A nanobody against a DUF5071 domain-containing protein

Target, a DUF5071 domain-containing protein: MDIRELIPKHKKDFESIEKLKTLDLEELKLILPELLEWLQDMNWPIAREIQTILLHFPEDLTPHIRRIFRTSDGEWKYWILYSLLTDLPKHILIDLKPDLERINNYPTEDEKSSDLKYIVEDLLQRLE

Starting nanobody, numbered sequentially along the chain: QVQLVESGGALVQPGGSLRLSCAASGFTVPIDAMRWYRQAPGKEREWVAGIFTRGNRTSYEDSVEGRFTISRDDARNTVYLQMNSLKPEDTAVYYCAAVVFPRDGPLEDYWGQGTQVTVSS

Predicted starting complex, target first:
Amino acid sequence: MDIRELIPKHKKDFESIEKLKTLDLEELKLILPELLEWLQDMNWPIAREIQTILLHFPEDLTPHIRRIFRTSDGEWKYWILYSLLTDLPKHILIDLKPDLERINNYPTEDEKSSDLKYIVEDLLQRLE
Amino acid sequence: QVQLVESGGALVQPGGSLRLSCAASGFTVPIDAMRWYRQAPGKEREWVAGIFTRGNRTSYEDSVEGRFTISRDDARNTVYLQMNSLKPEDTAVYYCAAVVFPRDGPLEDYWGQGTQVTVSS
Repeated sequence: MDIRELIPKHKKDFESIEKLKTLDLEELKLILPELLEWLQDMNWPIAREIQTILLHFPEDLTPHIRRIFRTSDGEWKYWILYSLLTDLPKHILIDLKPDLERINNYPTEDEKSSDLKYIVEDLLQRLE
Repeated sequence: QVQLVESGGALVQPGGSLRLSCAASGFTVPIDAMRWYRQAPGKEREWVAGIFTRGNRTSYEDSVEGRFTISRDDARNTVYLQMNSLKPEDTAVYYCAAVVFPRDGPLEDYWGQGTQVTVSS
């Protein structure tokens, strides 16, 4: 089976979602970056399904989330913060503390425009 | 009390245009996204368009992209759906929905009552 064939192909590709639910962690790891791209807009119909799938394996998300925080897509960062980071176990969330501190103290223009400060402060507070 | 009130639904001929409005009131926290859905007789409700309220990102279902435009007026707490080049298959009750991310809970969805759009010769 070619795992890359299971990456959703359009905003309403629930057929691919049902097949993704049958994969184990080792298979899903191969396409985590592509799945995270479907969280660029939580208005997309399949986005909540992908969020649920990703939260089953929270330990493997951190490197990919860090990469997203290095982009200039503040709207993608907004959705990642609100849809994934708010539901991460604390022991995983703490690995992202340096990234949250950077956004809080030295936000980029896209991060200011997308109003990330409130949620970042809230997440940092949970780590105290 | 939270309310979403849609308006602007009408009977229109194929190729015509309509603008739907959805006025939001009573929200005690900021709305994070607003969406339009539609439900044709005998069919399931389907997503049509969405807008992110803290940026400029909009998105559309494939069959309406290029014909429909979602927009918002923050001063009036109102979202619009401009529908151009209407087809009989666009006939449906159109619903506005709002998404809120509460601090201590799951995503909350709020729905309006719907407005009827009929495209018919």

All structures and binding outcomes here are computed predictions, not measurements.

1. This mutant has glutamate in place of Arg54 in CDR2 and threonine in place of Arg103 in CDR3. Arg54 hydrogen-bonds to target Tyr78 and pairs with Asp115, while Arg103 pairs with target Asp122. Predicted binding deteriorates sharply. No reliable complex emerges, but removing salt bridges and putting an acid near Asp115 plausibly both hurt.

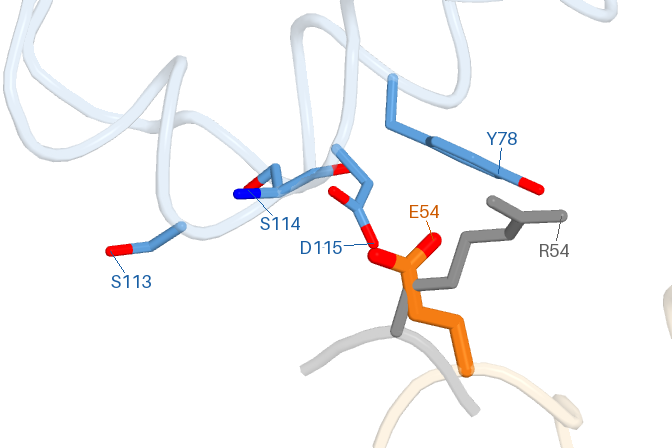
Glutamate (orange) in place of Arg54 (gray), with target Tyr78 and Asp115 (blue). These views use one predicted model apiece and draw its polar contacts as dashes; the text counts only contacts that most of the models share.

2. The same arginines, partners of target Asp115 and Asp122, become aromatic: phenylalanine in place of Arg54 and tyrosine in place of Arg103. With these mutations, modelled affinity slips. The binder's placement is uncertain, but the rings apparently do not make up for the lost charge pairs.

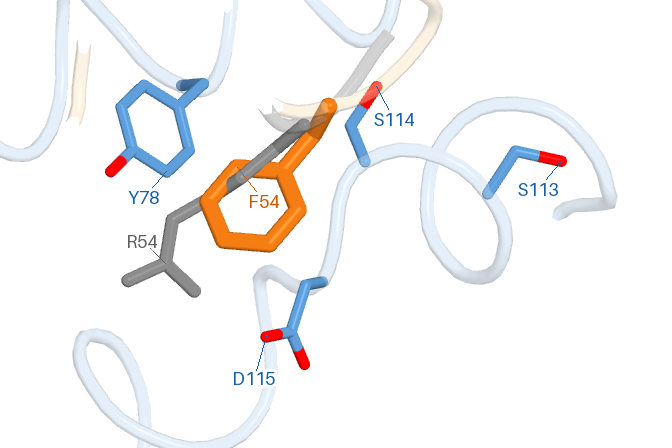
Phenylalanine in place of Arg54, with target Tyr78 and Asp115.

3. Serine goes in place of Ile51, arginine in place of Gly55 and tyrosine in place of Phe101. The first two, in CDR2, only graze target Asn43 and Glu75, whereas Phe101, in CDR3, rests on target Trp79 and Tyr82. This binder should bind far less avidly than the working design, still the starting sequence. There is no dependable structure to explain why.

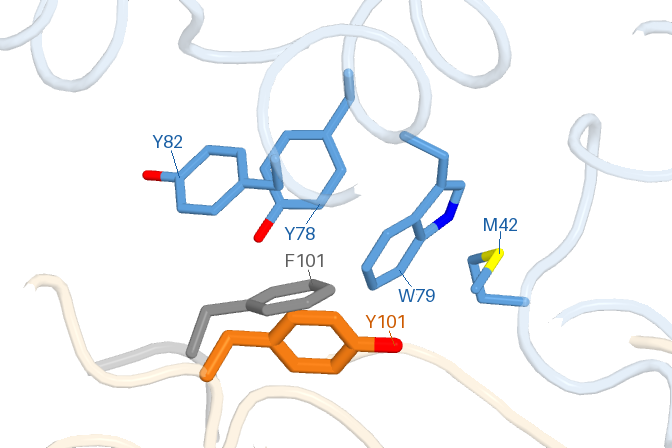
Tyrosine in place of Phe101, with target Trp79 and Tyr82.

4. This mutant carries glycine in place of Phe52 in CDR2 and tyrosine in place of Leu107 in CDR3. Phe52 lies against target Glu75, Tyr78 and Trp79, and Leu107 against target Arg48. In prediction, it looks like a step backward. Its contacts are unresolved, though losing the ring could leave the target's aromatic patch uncovered.

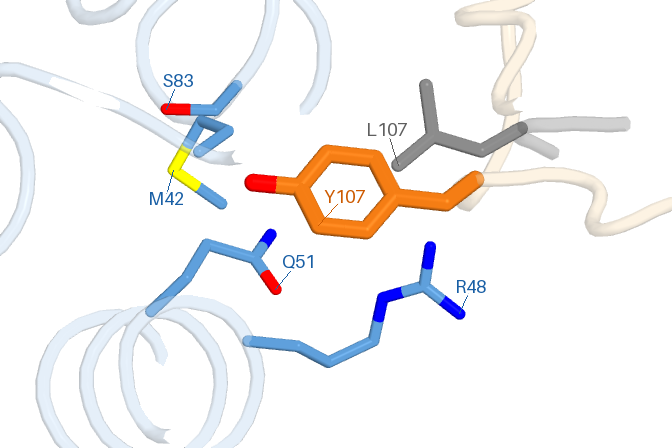
Tyrosine in place of Leu107, with target Arg48 and Gln51.

5. Here arginine stands in place of Thr53, glycine in place of Asn56 and tyrosine in place of Phe101. Thr53 has no lasting contact, the Asn56 backbone hydrogen-bonds to target Glu75, and Phe101 meets target Trp79 and Tyr82. Computed binding deteriorates. The complex is poorly defined, and no single mutation can be blamed.

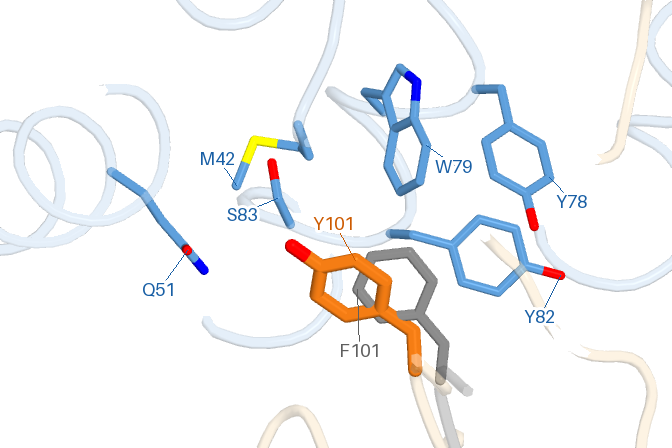
Tyrosine in place of Phe101, with target Trp79, Tyr82 and Ser83.

6. Glycine in place of Asn56, the backbone partner of target Glu75, now accompanies arginine in place of Asp104, a CDR3 residue without a steady partner. Predicted affinity climbs, and this becomes the working design. Gly56 only brushes Glu75, while Arg104 lies against target Arg126 despite their like charges. The added packing or a more adaptable CDR2 turn may be responsible.

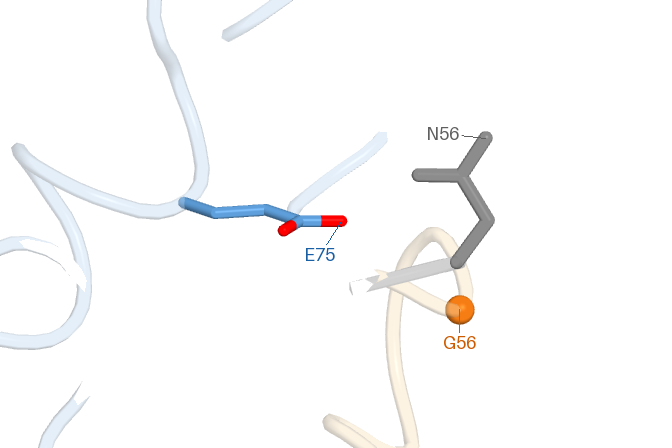
Glycine in place of Asn56, with target Glu75.

7. Isoleucine goes in place of Phe52 and tyrosine in place of Phe101. Both old rings touch target Trp79, and Phe101 also reaches target Met42, Tyr82 and Ser83. The mutant is expected to bind far less avidly than the working design. No trustworthy arrangement is found; branched isoleucine may fit poorly where a flat ring sat, but its effect is not isolated.

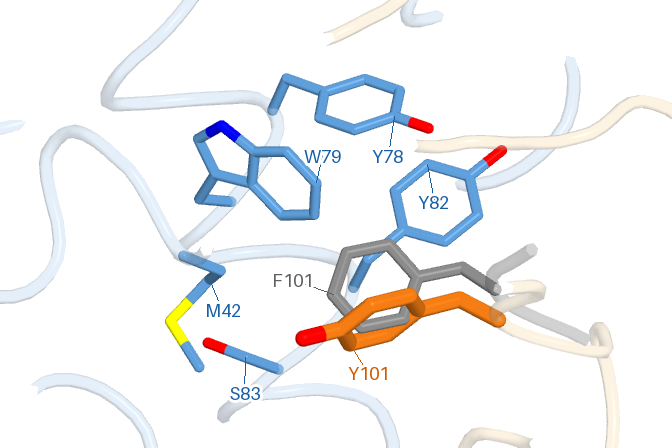
Tyrosine in place of Phe101, with target Met42, Trp79 and Tyr82.

8. This mutant has threonine in place of Phe52, isoleucine in place of Arg54 and tyrosine in place of Arg104. The old residues engage the target's aromatic patch, Asp115 and Arg126, respectively. As modelled, it looks like a setback. Thr52 hydrogen-bonds to target Glu75 and touches Trp79, Ile54 meets target Tyr78 and Ser114, and Tyr104 stays against Arg126. Position 52 no longer covers Tyr78, a possible cost.

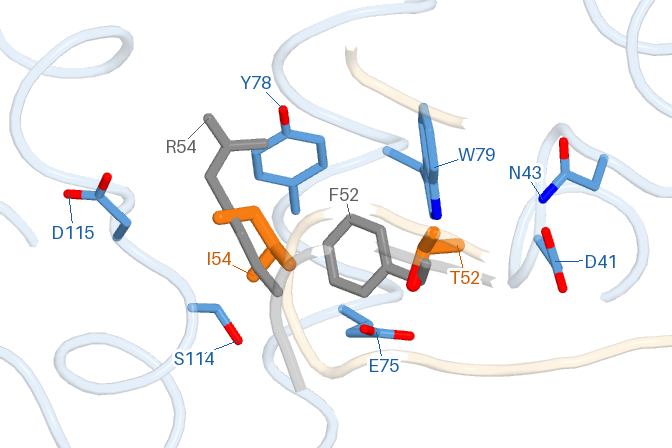
Isoleucine in place of Arg54 and threonine in place of Phe52, with target Glu75, Tyr78 and Trp79.

9. Histidine goes in place of Arg35 in CDR1 and serine in place of Gly50 in CDR2. Arg35 hydrogen-bonds to the target's Met42 backbone and Asn43, which Gly50 skims. Predicted binding deteriorates greatly, with no settled binding geometry. Histidine may be too short to reach this target loop, or serine may crowd it.

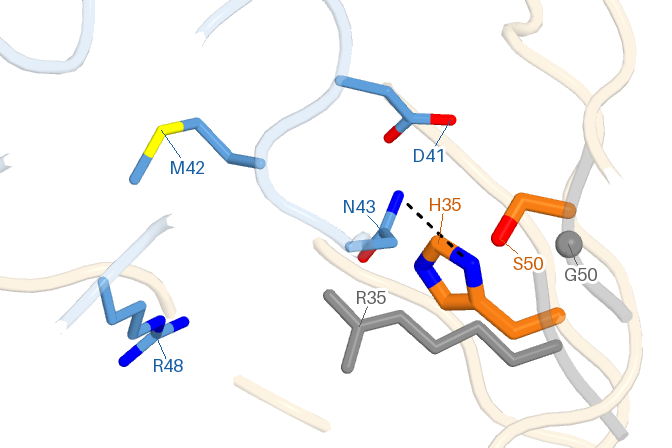
Histidine in place of Arg35 and serine in place of Gly50, with target Met42 and Asn43.

10. Lysine stands in place of Arg54, which holds target Tyr78 and Asp115, and asparagine in place of Arg104, which leans on target Arg126. Computed affinity is roughly preserved, and the working design stays. Lys54 touches target Tyr78 and Ser114 without a salt bridge, and Asn104 finds no regular partner. The pairing with Asp115 therefore seems dispensable.

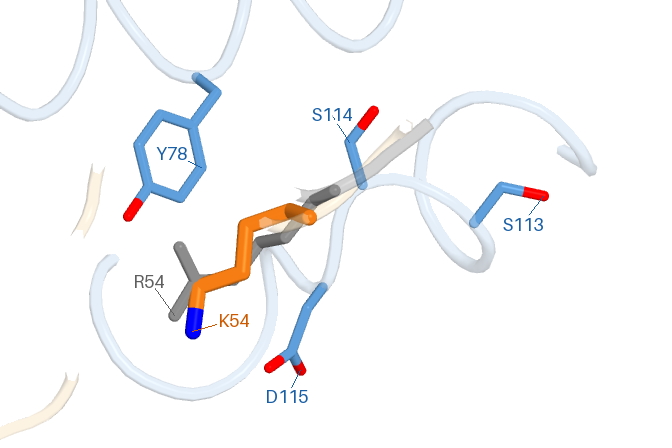
Lysine in place of Arg54, with target Tyr78, Ser114 and Asp115.

11. This mutant puts tryptophan in place of Arg35, the partner of target Met42 and Asn43, and isoleucine in place of Phe101, which covers target Trp79 and Tyr82. It is predicted to bind far less avidly than the working design. Its contacts cannot be assigned, but a second loss involving Arg35 suggests that this residue's hydrogen bonds matter.

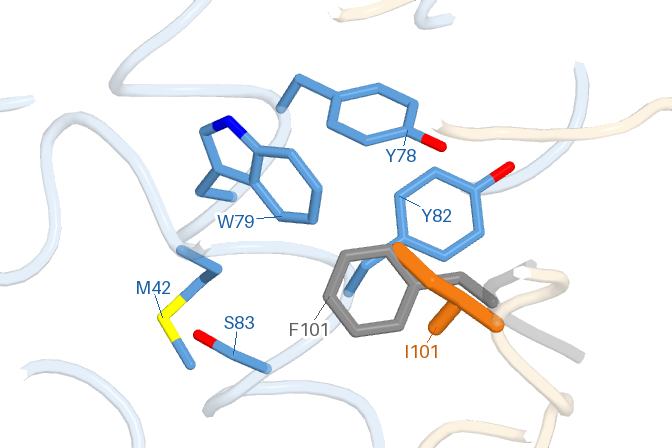
Isoleucine in place of Phe101, with target Trp79 and Tyr82.

12. Arginine goes in place of Gly56, which hardly reaches target Glu75, and lysine in place of Phe101, which spans target Met42, Trp79, Tyr82 and Ser83. Honestly, the prediction looks like a wash, and neither mutation is kept. The Arg56 backbone hydrogen-bonds to Glu75, while Lys101 retains only Tyr82. A gain may offset a loss, or the ring may be optional.

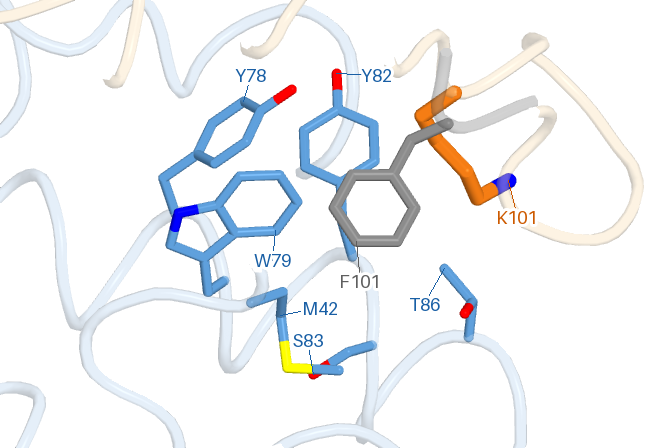
Lysine in place of Phe101, with target Trp79, Tyr82 and Thr86.

13. Isoleucine in place of Arg54 and tyrosine in place of Arg104 return, alongside proline in place of Leu107. On the target, Arg54 contacts Tyr78 and Asp115, Arg104 contacts Arg126, and Leu107 contacts Arg48. Predicted binding improves greatly, making this the working design. Ile54 nestles against target Tyr78, Ser114 and Asp115, while Tyr104 and Pro107 keep their predecessors' partners. Comparison with mutant 8 points to retaining Phe52, adding proline, or both. Proline may stiffen CDR3 in a suitable shape.

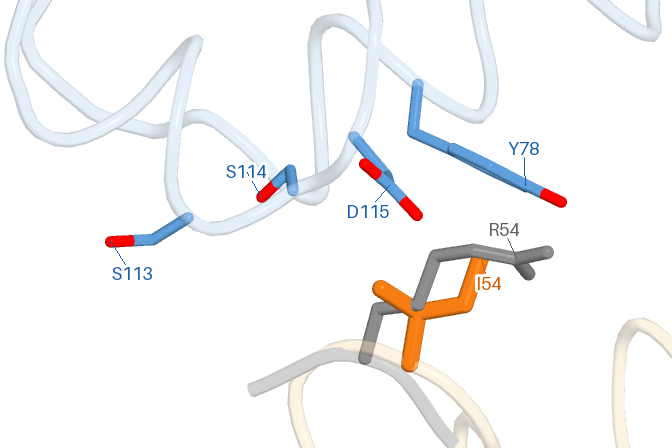
Isoleucine in place of Arg54, with target Tyr78, Ser114 and Asp115.

14. Arginine goes in place of Phe52, alanine in place of Val99 in CDR3 and glutamine in place of Arg103. Phe52 covers the aromatic patch, Val99 grazes target Arg48, and Arg103 now engages target Tyr118, Asp122 and Arg126. Modelled affinity slips. Ala99 and Gln103 keep those contacts, and Arg52 adds a salt bridge to target Glu75 and a hydrogen bond to the target's Ser114 backbone. However, Ile54 leaves target Tyr78 and Ser114, and Ile51 loses a backbone hydrogen bond to target Asn43. Disturbing these neighbours may outweigh the new bonds.

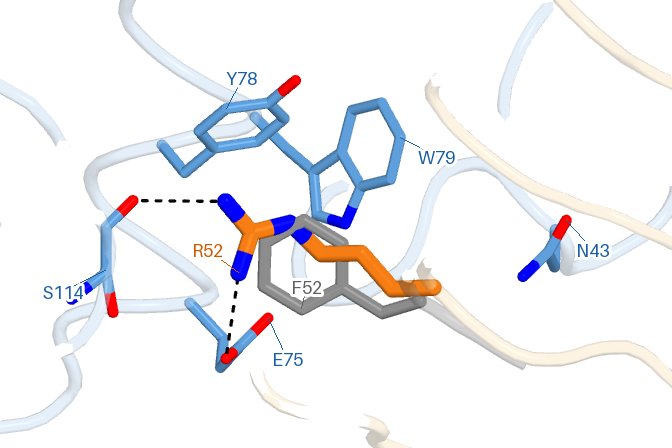
Arginine in place of Phe52, with target Glu75, Tyr78 and Ser114.

15. Glycine goes in place of both Arg57 and Pro107. Arg57, in CDR2, pairs with target Asp73 and Glu75 and hydrogen-bonds to the target's Gln40 backbone; Pro107 rests on target Arg48. This binder is expected to bind far less avidly than the working design. No convincing complex results; lost charge pairing and looser loops are both plausible causes.

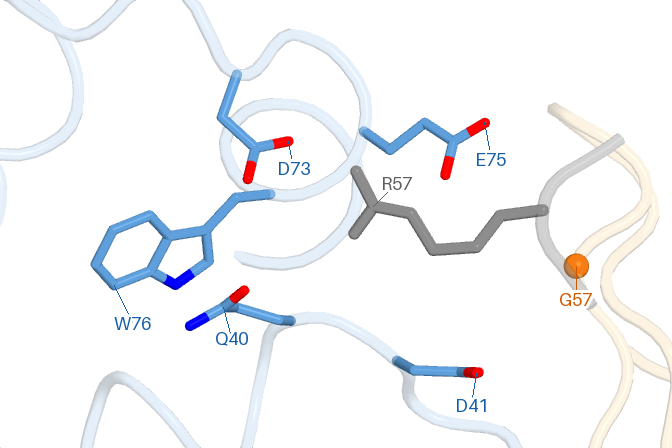
Glycine in place of Arg57, with target Gln40, Asp73 and Glu75.

16. Tyrosine goes in place of Phe101, which sits on target Met42, Trp79, Tyr82 and Ser83, and arginine in place of Tyr104, which touches target Arg126. In prediction, this mutant looks like an improvement, and both mutations are kept. Tyr101 preserves the ring's contacts, Arg104 stays on Arg126 and pairs with target Asp122, and Arg103 gains contact with target Ile119. The new salt bridge may explain the gain. Since Tyr101 is tolerated here, the earlier losses with it probably reflect its companion mutations or the surrounding sequence.

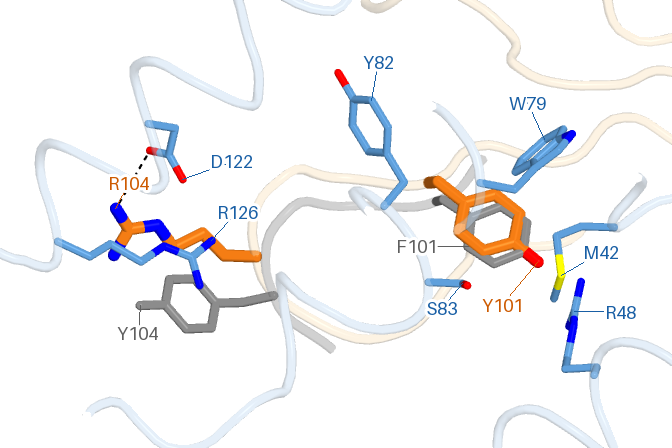
Tyrosine in place of Phe101 and arginine in place of Tyr104, with target Trp79, Tyr82, Asp122 and Arg126.

Mutant 16 is the best overall, predicted to bind far better than the start, from which it differs by Ile54, Gly56, Tyr101, Arg104 and Pro107.

Final sequence: QVQLVESGGALVQPGGSLRLSCAASGFTVPIDAMRWYRQAPGKEREWVAGIFTIGGRTSYEDSVEGRFTISRDDARNTVYLQMNSLKPEDTAVYYCAAVVYPRRGPPEDYWGQGTQVTVSS

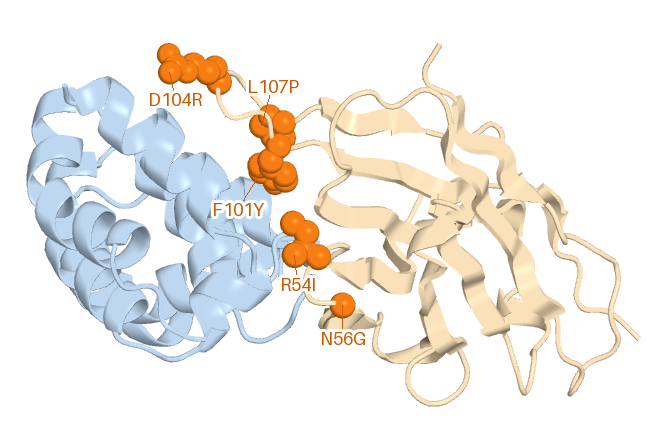
The final complex, with the target pale blue, the binder pale orange and side chains that differ from the start as orange spheres.

The predictions favor a binder that covers the target's helical patch of Tyr78, Trp79 and Tyr82 with Phe52, a packing residue such as isoleucine at 54, and tyrosine or phenylalanine at 101. Around this centre they favor long, positive side chains: Arg35 for the target loop at Met42 and Asn43, Arg57 for target Asp73 and Glu75, and Arg103 and Arg104 for target Asp122. Gly56 and Pro107 accompany gains, although neither is tested alone. The changes to avoid, each seen only in combination, are replacing Phe52, Arg35 or Arg57 and putting an acid at binder position 54.